Student: The target is a DUF374 domain-containing protein from a Marinimicrobia bacterium, possibly just one domain of it. Here is its sequence: MITKIKEFLIINITKLIFDVCCGTCKWTVFGEKNLDNAIKHKRGVLISGWHGRFLPISYYTAKYMKKNGLNFIAIAGRHRDAARITAILKTWGYNFIRGSSNKGAADVLNDMKKHFKDNQTICITSDGPKGPIQVAKPSSIKLAMKENVTILPITAIANNYWQINSWDKFIFPKPFSKMYVYIGDKIKYNAEKINNDYCSQLLSFEINKIQKINDKNIK
The binder is a 67-residue helical minibinder, and it starts as: SLKEYVEQAVVKAMQLVIFLEYGDDPEKMREKLKEFREFMEEDGNPTLLKIFDGFEKAQDEMIKESQ

This is the structural model for those sequences.
């Protein structure tokens, strides 16, 4: 009883913090047409950004989902902190591929493939869960390429934020800040070059390209 | 200002989350609050840092009362 009340309070206070920090911002979005077009294409979509930009990215996509009557897919980690974040994101309209105790990496990729074939949108932070910072893991993007899925890089930044000194340099927007979201054009790639290094380097390059552009909005 | 008030409320709410999570383990709670203070020191806002000073003073008073 007391432990369940404690978890309930932690989740709801954390959700309130996220809603206050992100919800009081003034949002400016660049490239939303790229997301609109990708969804209309009916091929499945992979949206990818950096783990350190997770909070504003996930809040933006939640707003987009609500506006358009959509539900996007995210991947849940197994750690307790991931369970709390999963509970919050579910209230925002996310569905999850579960990293349950019974599912390994191959099962997660198979579930992703099924969602892509159902024309669903999957959101990931490609350098997570442990980094290194801003180095994309290749498996999800390699799968998306092989399934002919539209792949979109995304980033976000607030003009005022608290930054955690962590491996991912996590950004916590300050209330009443200006938030800038940038959705890049679909990633073009050479299908004959698909391998782990190519996929990792291409995705990392594409996310960093739009991040450099978007971060200039707070200079 | 409203912005400053809301920022202070957010920081206090973050402290409350740490208390709720680690309150049964005083050593771990102290460690996490120190990490949080260091996080806020990088921001450099004197008003926000006073929140930590007030909390530390309240803890010292509680320790004196337990002796």
């Amino acid at each position: 009883m007391i432990t369940k009340i404690k978890e309930f309070l932690i989740i709801n206070i954390t959700k309130l913090i996220f809603d206050v920090c992100c919800g009081t911002c003034k949002w400016t979005v660049f490239g939303e047409k790229n997301l609109d077009n990708a969804i209309k294409h009916k091929r499945g979509v992979l949206i990818s950004g950096w783990h350190g930009r997770f909070l504003p990215i996930s809040y933006y996509t939640a707003k987009y989902m609500k506006k358009n009557g959509l539900n996007f897919i995210a991947i849940a980690g197994r750690h307790r902190d991931a369970a709390r974040i999963t509970a919050i994101l579910k209230t925002w309209g996310y569905n999850f591929i579960r990293g349950s105790s019974n599912k390994g990496a191959a099962d997660v990729l198979n579930d992703m493939k099924k969602h892509f074939k159902d024309n669903q949108t999957i959101c990931i932070t490609s350098d997570g869960p442990k980094g290194p910072i801003q180095v994309a893991k290749p498996s999800s993007i390699k799968l998306a390429m092989k399934e002919n899925v539209t792949i979109l890089p995304i980033t976000a930044i607030a003009n005022n934020y608290w930054q955690i000194n962590s491996w991912d340099k996590f950004i916590f927007p300050k209330p009443f800040s200006k938030m800038y979201v940038y959705i890049g054009d679909k990633i073009k790639y050479n299908a004959e070059k698909i391998n782990n290094d190519y996929c990792s380097q291409l995705l990392s390059f594409e996310i960093n390209k739009i991040q450099k552009i978007n971060d200039k909005n707070i200079k | 200002s409203l912005k400053e008030y809301v920022e202070q409320a957010v920081v206090k709410a973050m402290q409350l989350v740490i208390f709720l999570e680690y309150g049964d383990d005083p050593e771990k709670m102290r460690e996490k609050l120190k990490e949080f203070r260091e996080f806020m020191e990088e921001d450099g806002n004197p008003t926000l840092l006073k929140i930590f000073d007030g909390f530390e003073k309240a803890q010292d008073e509680m320790i004196k009362e337990s002796q």
What does the site look like?

Tutor: It is mostly greasy, with positive charges around it. Target helices supply Leu9, Ile10, Ile13, Ile17 and Cys21, along with Lys6, Arg80 and Arg84. Target strands add Trp162 and Phe172, and a loop brings Lys174, Pro175 and Phe176. The binder's first helix makes most of the contacts, and its second adds Phe39, Met40 and Asp43. Bear in mind that the structures and the changes in binding alike are computer predictions; nothing here is measured in a lab.

Student: Take the first mutant, Leu20 to Asn. Residue 20 is near the end of the binder's first helix. What happens?

Tutor: The replacement is predicted to be very harmful, so the starting design remains the current lead. Leu20 rests against the target's Leu9 and Ile10. With Asn there, the model no longer places the binder with confidence. A likely reason is that a polar side chain is a poor partner for two greasy ones.

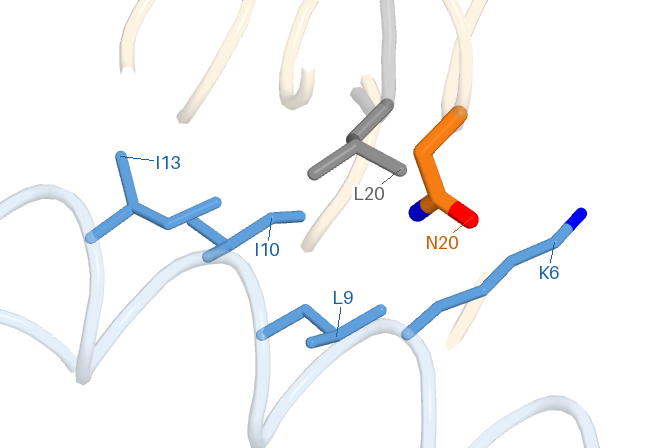
Leu20 to Asn, with target residues Lys6, Leu9, Ile10 and Ile13; the old side chain is gray, the new one orange and the target blue. In every panel, a dashed line is a polar contact in that particular model; the text goes by what most predictions agree on, which may be fewer bonds.

Student: Next is Gly23 to Phe, in the loop after that helix. Does a big aromatic matter there?

Tutor: It is predicted to be helpful, and the mutant becomes the current lead. Yet neither Gly23 nor Phe23 has a steady contact with the target, so the contacts don't explain the gain.

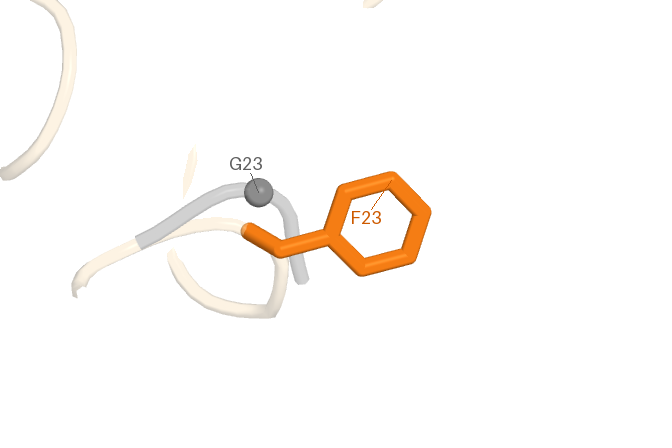
Gly23 to Phe, with no target residue close enough to be drawn.

Student: Now two replacements together: Val6 to Lys in the first helix and Leu48 to Phe in the third.

Tutor: As a pair they are predicted to be very harmful, and the current lead stays. Val6 sits against the target's Pro175 and Phe176, while Leu48 only grazes Trp162. In the mutant, neither position has a trustworthy placement. Putting a charge on a greasy patch may be the problem, but the pair doesn't separate Lys6 from Phe48.

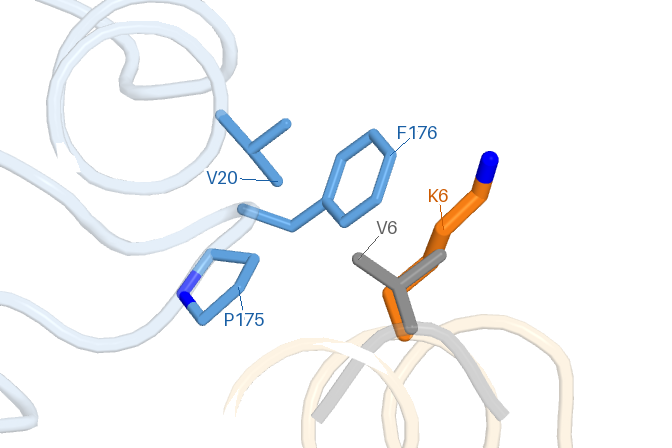
Val6 to Lys, with target residues Val20, Pro175 and Phe176.

Student: What about Lys3 to Arg, near the start of the first helix, with Asp60 to Leu in the third?

Tutor: Together they are predicted to be helpful, and both carry forward in a new current lead. Arg3 keeps the contact Lys3 has with the target's Phe176, and residue 60 touches nothing steadily before or after. Elsewhere, the binder's Asp43 gains a hydrogen bond to Trp162 as Met40 leaves that residue. Which replacement deserves the credit is open.

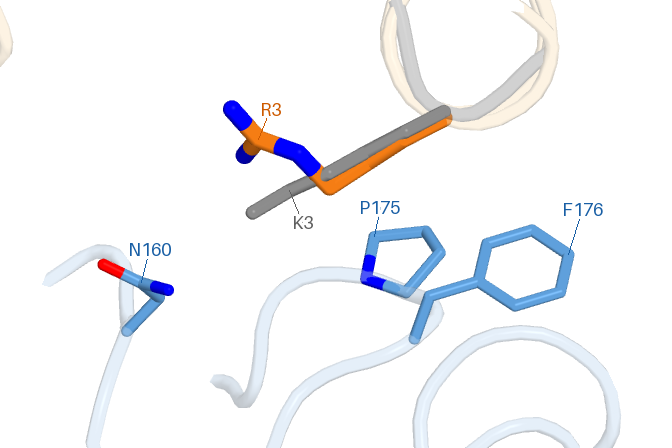
Lys3 to Arg, with target residues Asn160, Pro175 and Phe176.

Student: Then Glu7 to Trp, combined with Leu20 to Glu, both in the first helix?

Tutor: Expect a large loss: the pair is predicted to be very harmful, and the current lead is unchanged. Glu7 lies against the target's Trp162 and Pro175, and Leu20 against Leu9 and Ile10. Both sets of contacts lose any reliable placement. Glu20 again puts a polar group, now a charged one, on a greasy spot, which probably contributes. Trp7 can't be judged from this mutant.

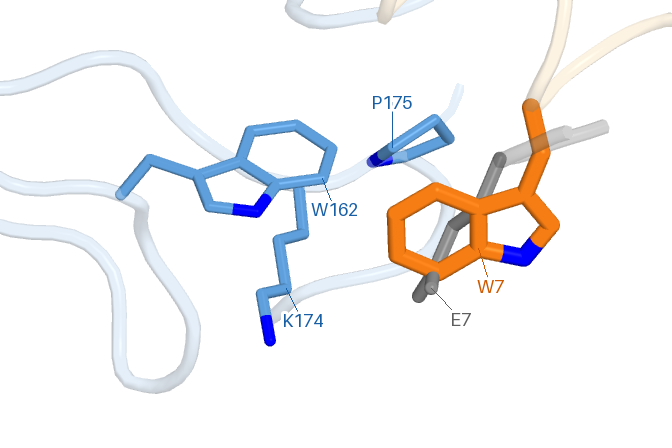
Glu7 to Trp, with target residues Trp162, Lys174 and Pro175.

Student: Glu35 to Gly is in the second helix, facing away from the target. Does it matter?

Tutor: It is predicted to be harmful, so Glu35 stays in the current lead. Neither side chain meets the target, but Asp43 loses its hydrogen bond to Trp162 and Met40 moves back onto that residue. Glycine is flexible, so it may loosen the helix that holds these residues.

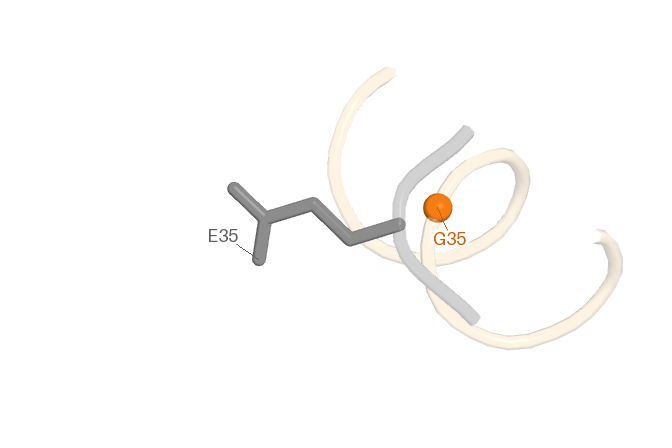
Glu35 to Gly, with no target residue close enough to be drawn.

Student: Here are four in the first helix: Gln8 to Arg, Lys12 to Leu, Gln15 to Met and Glu21 to Pro.

Tutor: The set is predicted to be harmful, and none of it is kept. Positions 8, 12 and 15 have no steady target contact either way. Glu21 touches the target's Ile10 and forms salt bridges with Arg80 and Arg84; Pro21 keeps only Ile10. Losing a negative charge beside two positive ones is a plausible cause, though the other three replacements could contribute.

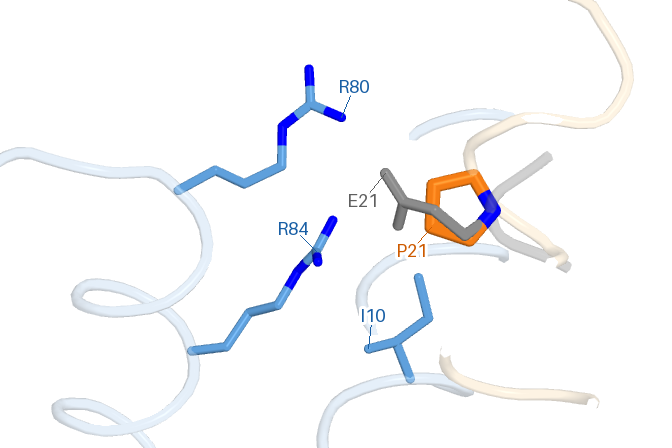
Glu21 to Pro, with target residues Ile10, Arg80 and Arg84.

Student: Leu48 to His comes alone this time. How does it do?

Tutor: By itself it is predicted to be harmful, and the current lead keeps Leu48. In this lead, Leu48 sits firmly against the target's Trp162, whereas His48 scarcely reaches it. The more polar side chain probably gives up some greasy contact.

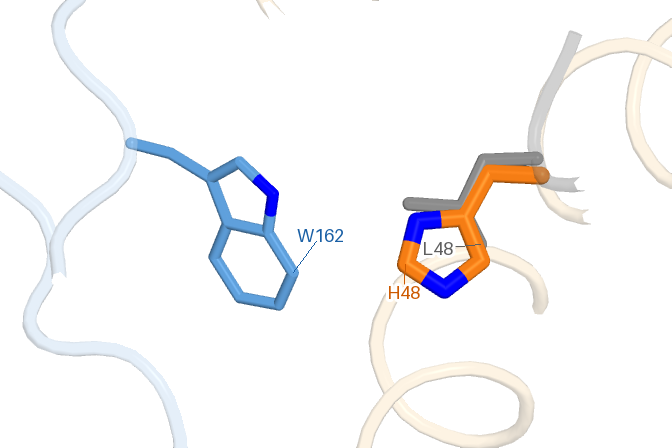
Leu48 to His, with target residue Trp162.

Student: And Leu16 to Phe, in the middle of the first helix? It's still greasy, only larger.

Tutor: Larger isn't better here: the replacement is predicted to be harmful, and Leu16 stays. Both side chains rest on the target's Ile13. Elsewhere, Asp43 drops its hydrogen bond to Trp162 while Met40 regains contact there. Perhaps the extra bulk disturbs the fit.

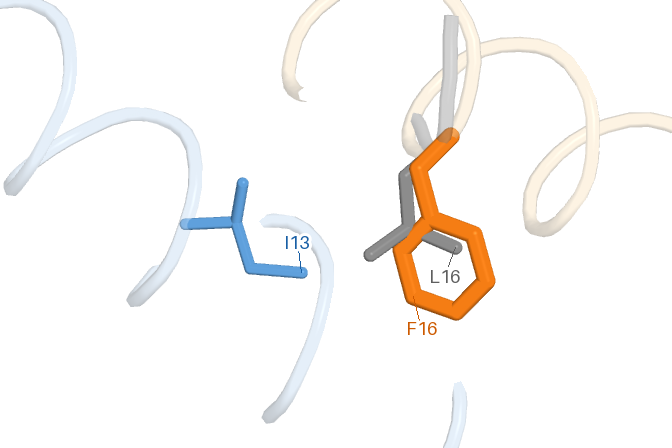
Leu16 to Phe, with target residue Ile13.

Student: Another pair: Ala13 to Leu in the first helix and Leu48 to Ile in the third.

Tutor: Together they are predicted to be harmful, and the current lead holds. Ala13 touches the target's Ile17; Leu13 reaches Ile13, Leu16 and Ile17 of the target. Ile48, however, loses Trp162, the whole binder shifts, and Asp43's hydrogen bond goes. The larger residue 13 may push the binder out of place, but the pair doesn't settle that.

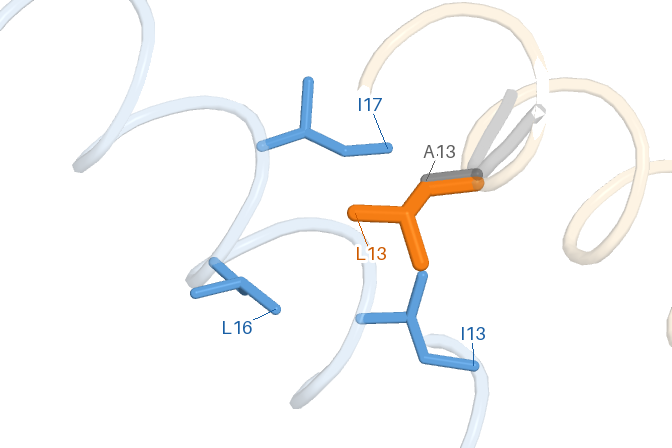
Ala13 to Leu, with target residues Ile13, Leu16 and Ile17.

Student: Four more at once: Tyr5 to Arg in the first helix, then Leu48 to His, Asp53 to Glu and Gln59 to Met in the third.

Tutor: This group is predicted to be helpful, and all four enter the new current lead. Positions 5, 53 and 59 have no steady target contact, and His48 again only brushes Trp162. Elsewhere, Glu7 gains Lys174 and Phe39 swaps Ile164 for Phe172, while Val11 loses Trp162 and Met14 loses Ile17. With contacts both won and lost, the source of the gain is unclear. His48 is harmful alone in the earlier lead, so its partners may be compensating.

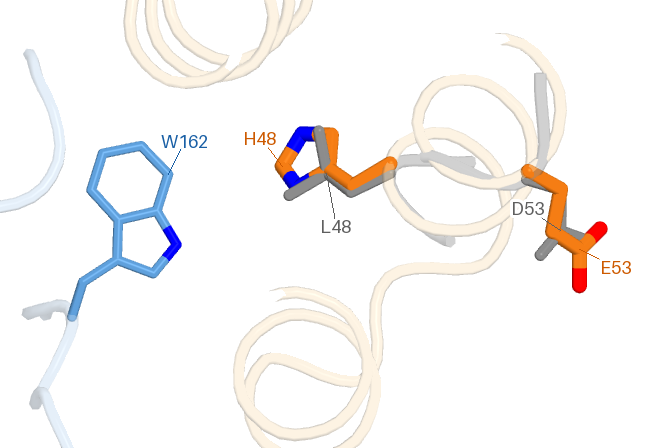
Leu48 to His and Asp53 to Glu, with target residue Trp162.

Student: What if Arg3 goes back to Lys in this lead?

Tutor: That is predicted to be harmless, with no real change, so the current lead keeps Arg3. Arg3 touches the target's Phe176 and hydrogen-bonds to its backbone. Lys3 keeps the touch without the bond, which suggests that this bond isn't essential.

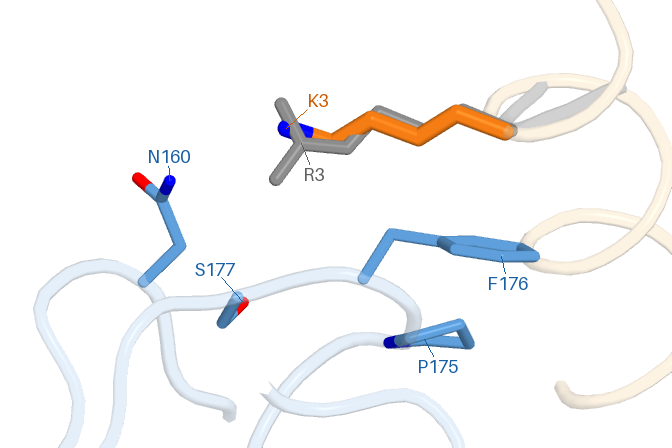
Arg3 to Lys, with target residues Asn160, Phe176, Pro175 and Ser177.

Student: Asp43 to Gly, in the second helix?

Tutor: Here the replacement is predicted to be very harmful, and Asp43 stays. It touches and hydrogen-bonds to the target's Trp162 and forms a salt bridge with Lys174. Gly43 merely grazes Lys174. Since glycine has neither charge nor a polar side chain, losing those interactions is the likely reason.

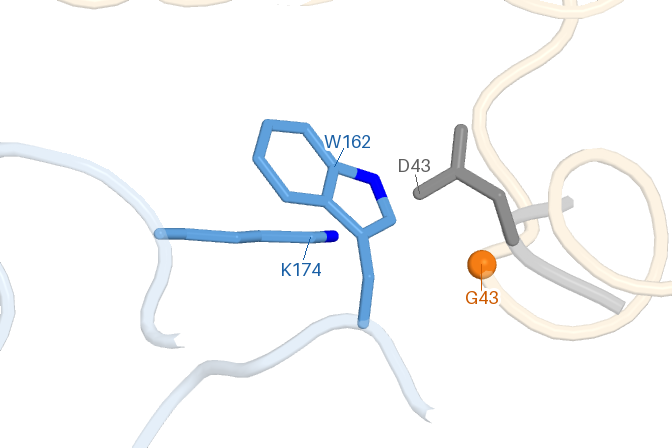
Asp43 to Gly, with target residues Trp162 and Lys174.

Student: Next, Glu7 to Ala and Ile18 to Leu in the first helix, Met40 to Leu in the second, and His48 to Leu in the third.

Tutor: The combination is predicted to be harmful, and nothing carries forward. Ala7 still meets the target's Trp162 but loses Lys174 and Pro175. Positions 18 and 40 have no steady contact before or after, and residue 48 hardly meets Trp162 either way. Arg3 also loses its backbone hydrogen bond. The shorter, uncharged residue 7 is a reasonable suspect, not a proven one.

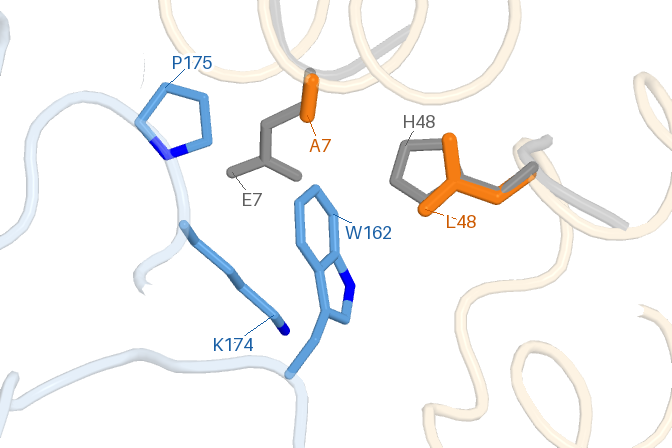
Glu7 to Ala and His48 to Leu, with target residues Trp162, Lys174 and Pro175.

Student: And Val6 to Gly, Glu7 to Ser and Val11 to Gln in the first helix, with Phe39 to Arg in the second?

Tutor: This set is predicted to be very harmful, leaving the current lead alone. Gly6 loses Phe176 and barely meets Pro175, Ser7 keeps only Trp162, and Arg39 gives up Gln163 and Phe172. Gln11 does gain a firmer contact with Trp162. Lost greasy surface probably outweighs that, though no single replacement can be blamed.

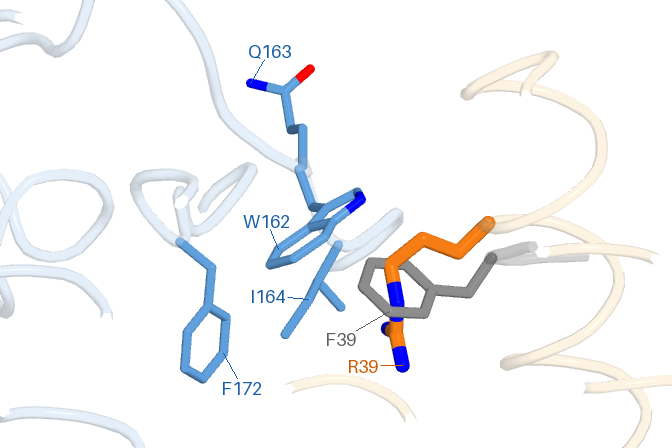
Phe39 to Arg, with target residues Trp162, Gln163, Ile164 and Phe172.

Student: Back to position 3, now Arg3 to Leu.

Tutor: Unlike Lys3, Leu3 is predicted to be harmful, and Arg3 stays. Leu3 still touches the target's Phe176 but lacks the backbone hydrogen bond, and neighboring Leu2 loses Phe176. Lys3 also lacks that bond at no cost, so the positive charge that Arg and Lys share may be what matters, though the contacts show no charged partner for it.

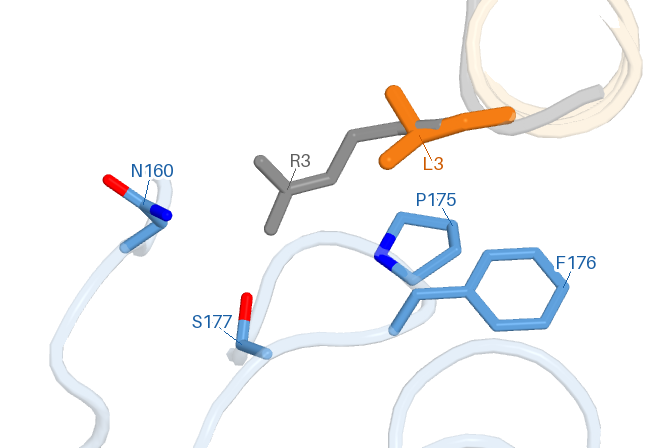
Arg3 to Leu, with target residues Asn160, Pro175, Phe176 and Ser177.

Student: Does the same Arg3 to Leu fare differently alongside Met14 to Phe, in the middle of the first helix?

Tutor: No, the pair is predicted to be harmful too, and the current lead stands. Phe14 keeps the target's Phe172 and adds Ile17 and Trp162, but Leu2 loses Phe176, Glu7 loses Lys174 and Phe39 loses Phe172. Leu3 is harmful alone, so Phe14 at least doesn't rescue it; its own effect isn't isolated.

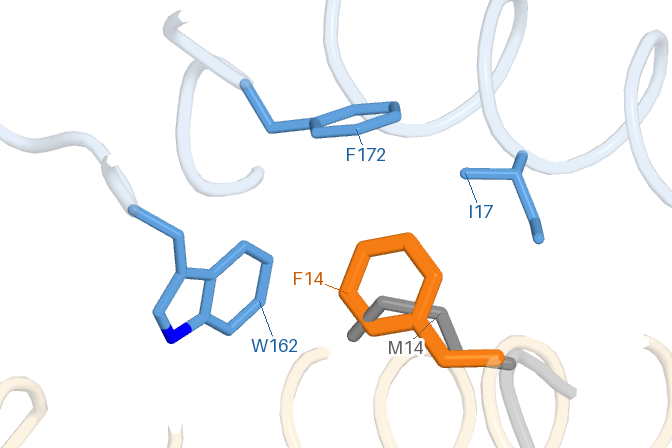
Met14 to Phe, with target residues Ile17, Trp162 and Phe172.

Student: So which design comes out best?

Tutor: The current lead with Arg3, Arg5, Phe23, His48, Glu53, Met59 and Leu60, which is predicted to be far better than the start: SLRERVEQAVVKAMQLVIFLEYFDDPEKMREKLKEFREFMEEDGNPTHLKIFEGFEKAMLEMIKESQ

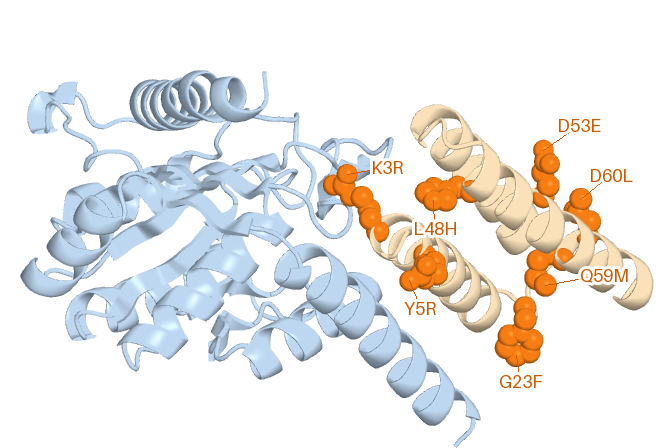
The whole final complex, with the target pale blue, the binder pale orange and the side chains that differ from the start as orange spheres.

Student: What does this target want from a binder, then?

Tutor: The predictions favor a greasy first helix flanked by well-placed charges. Position 20 needs a greasy side chain such as Leu against the target's Leu9 and Ile10; avoid polar ones. Position 16 favors Leu over bulkier Phe. Position 43 wants Asp, for Trp162 and Lys174, and position 3 accepts Arg or Lys but not Leu.

Other preferences are less certain, because their replacements come in groups: Val6 by Pro175 and Phe176, Glu7 by Trp162 and Lys174, small Ala13 by Ile17, Glu21 by Arg80 and Arg84, and Phe39 by Trp162 and Phe172. Residue 48 stays unresolved, since His is harmful alone yet part of a helpful group. Positions off the interface count too: Phe23 helps without touching the target, and Gly35 harms. What to avoid, above all, is polar groups on the greasy patch, and losing the acid that meets Trp162 and Lys174.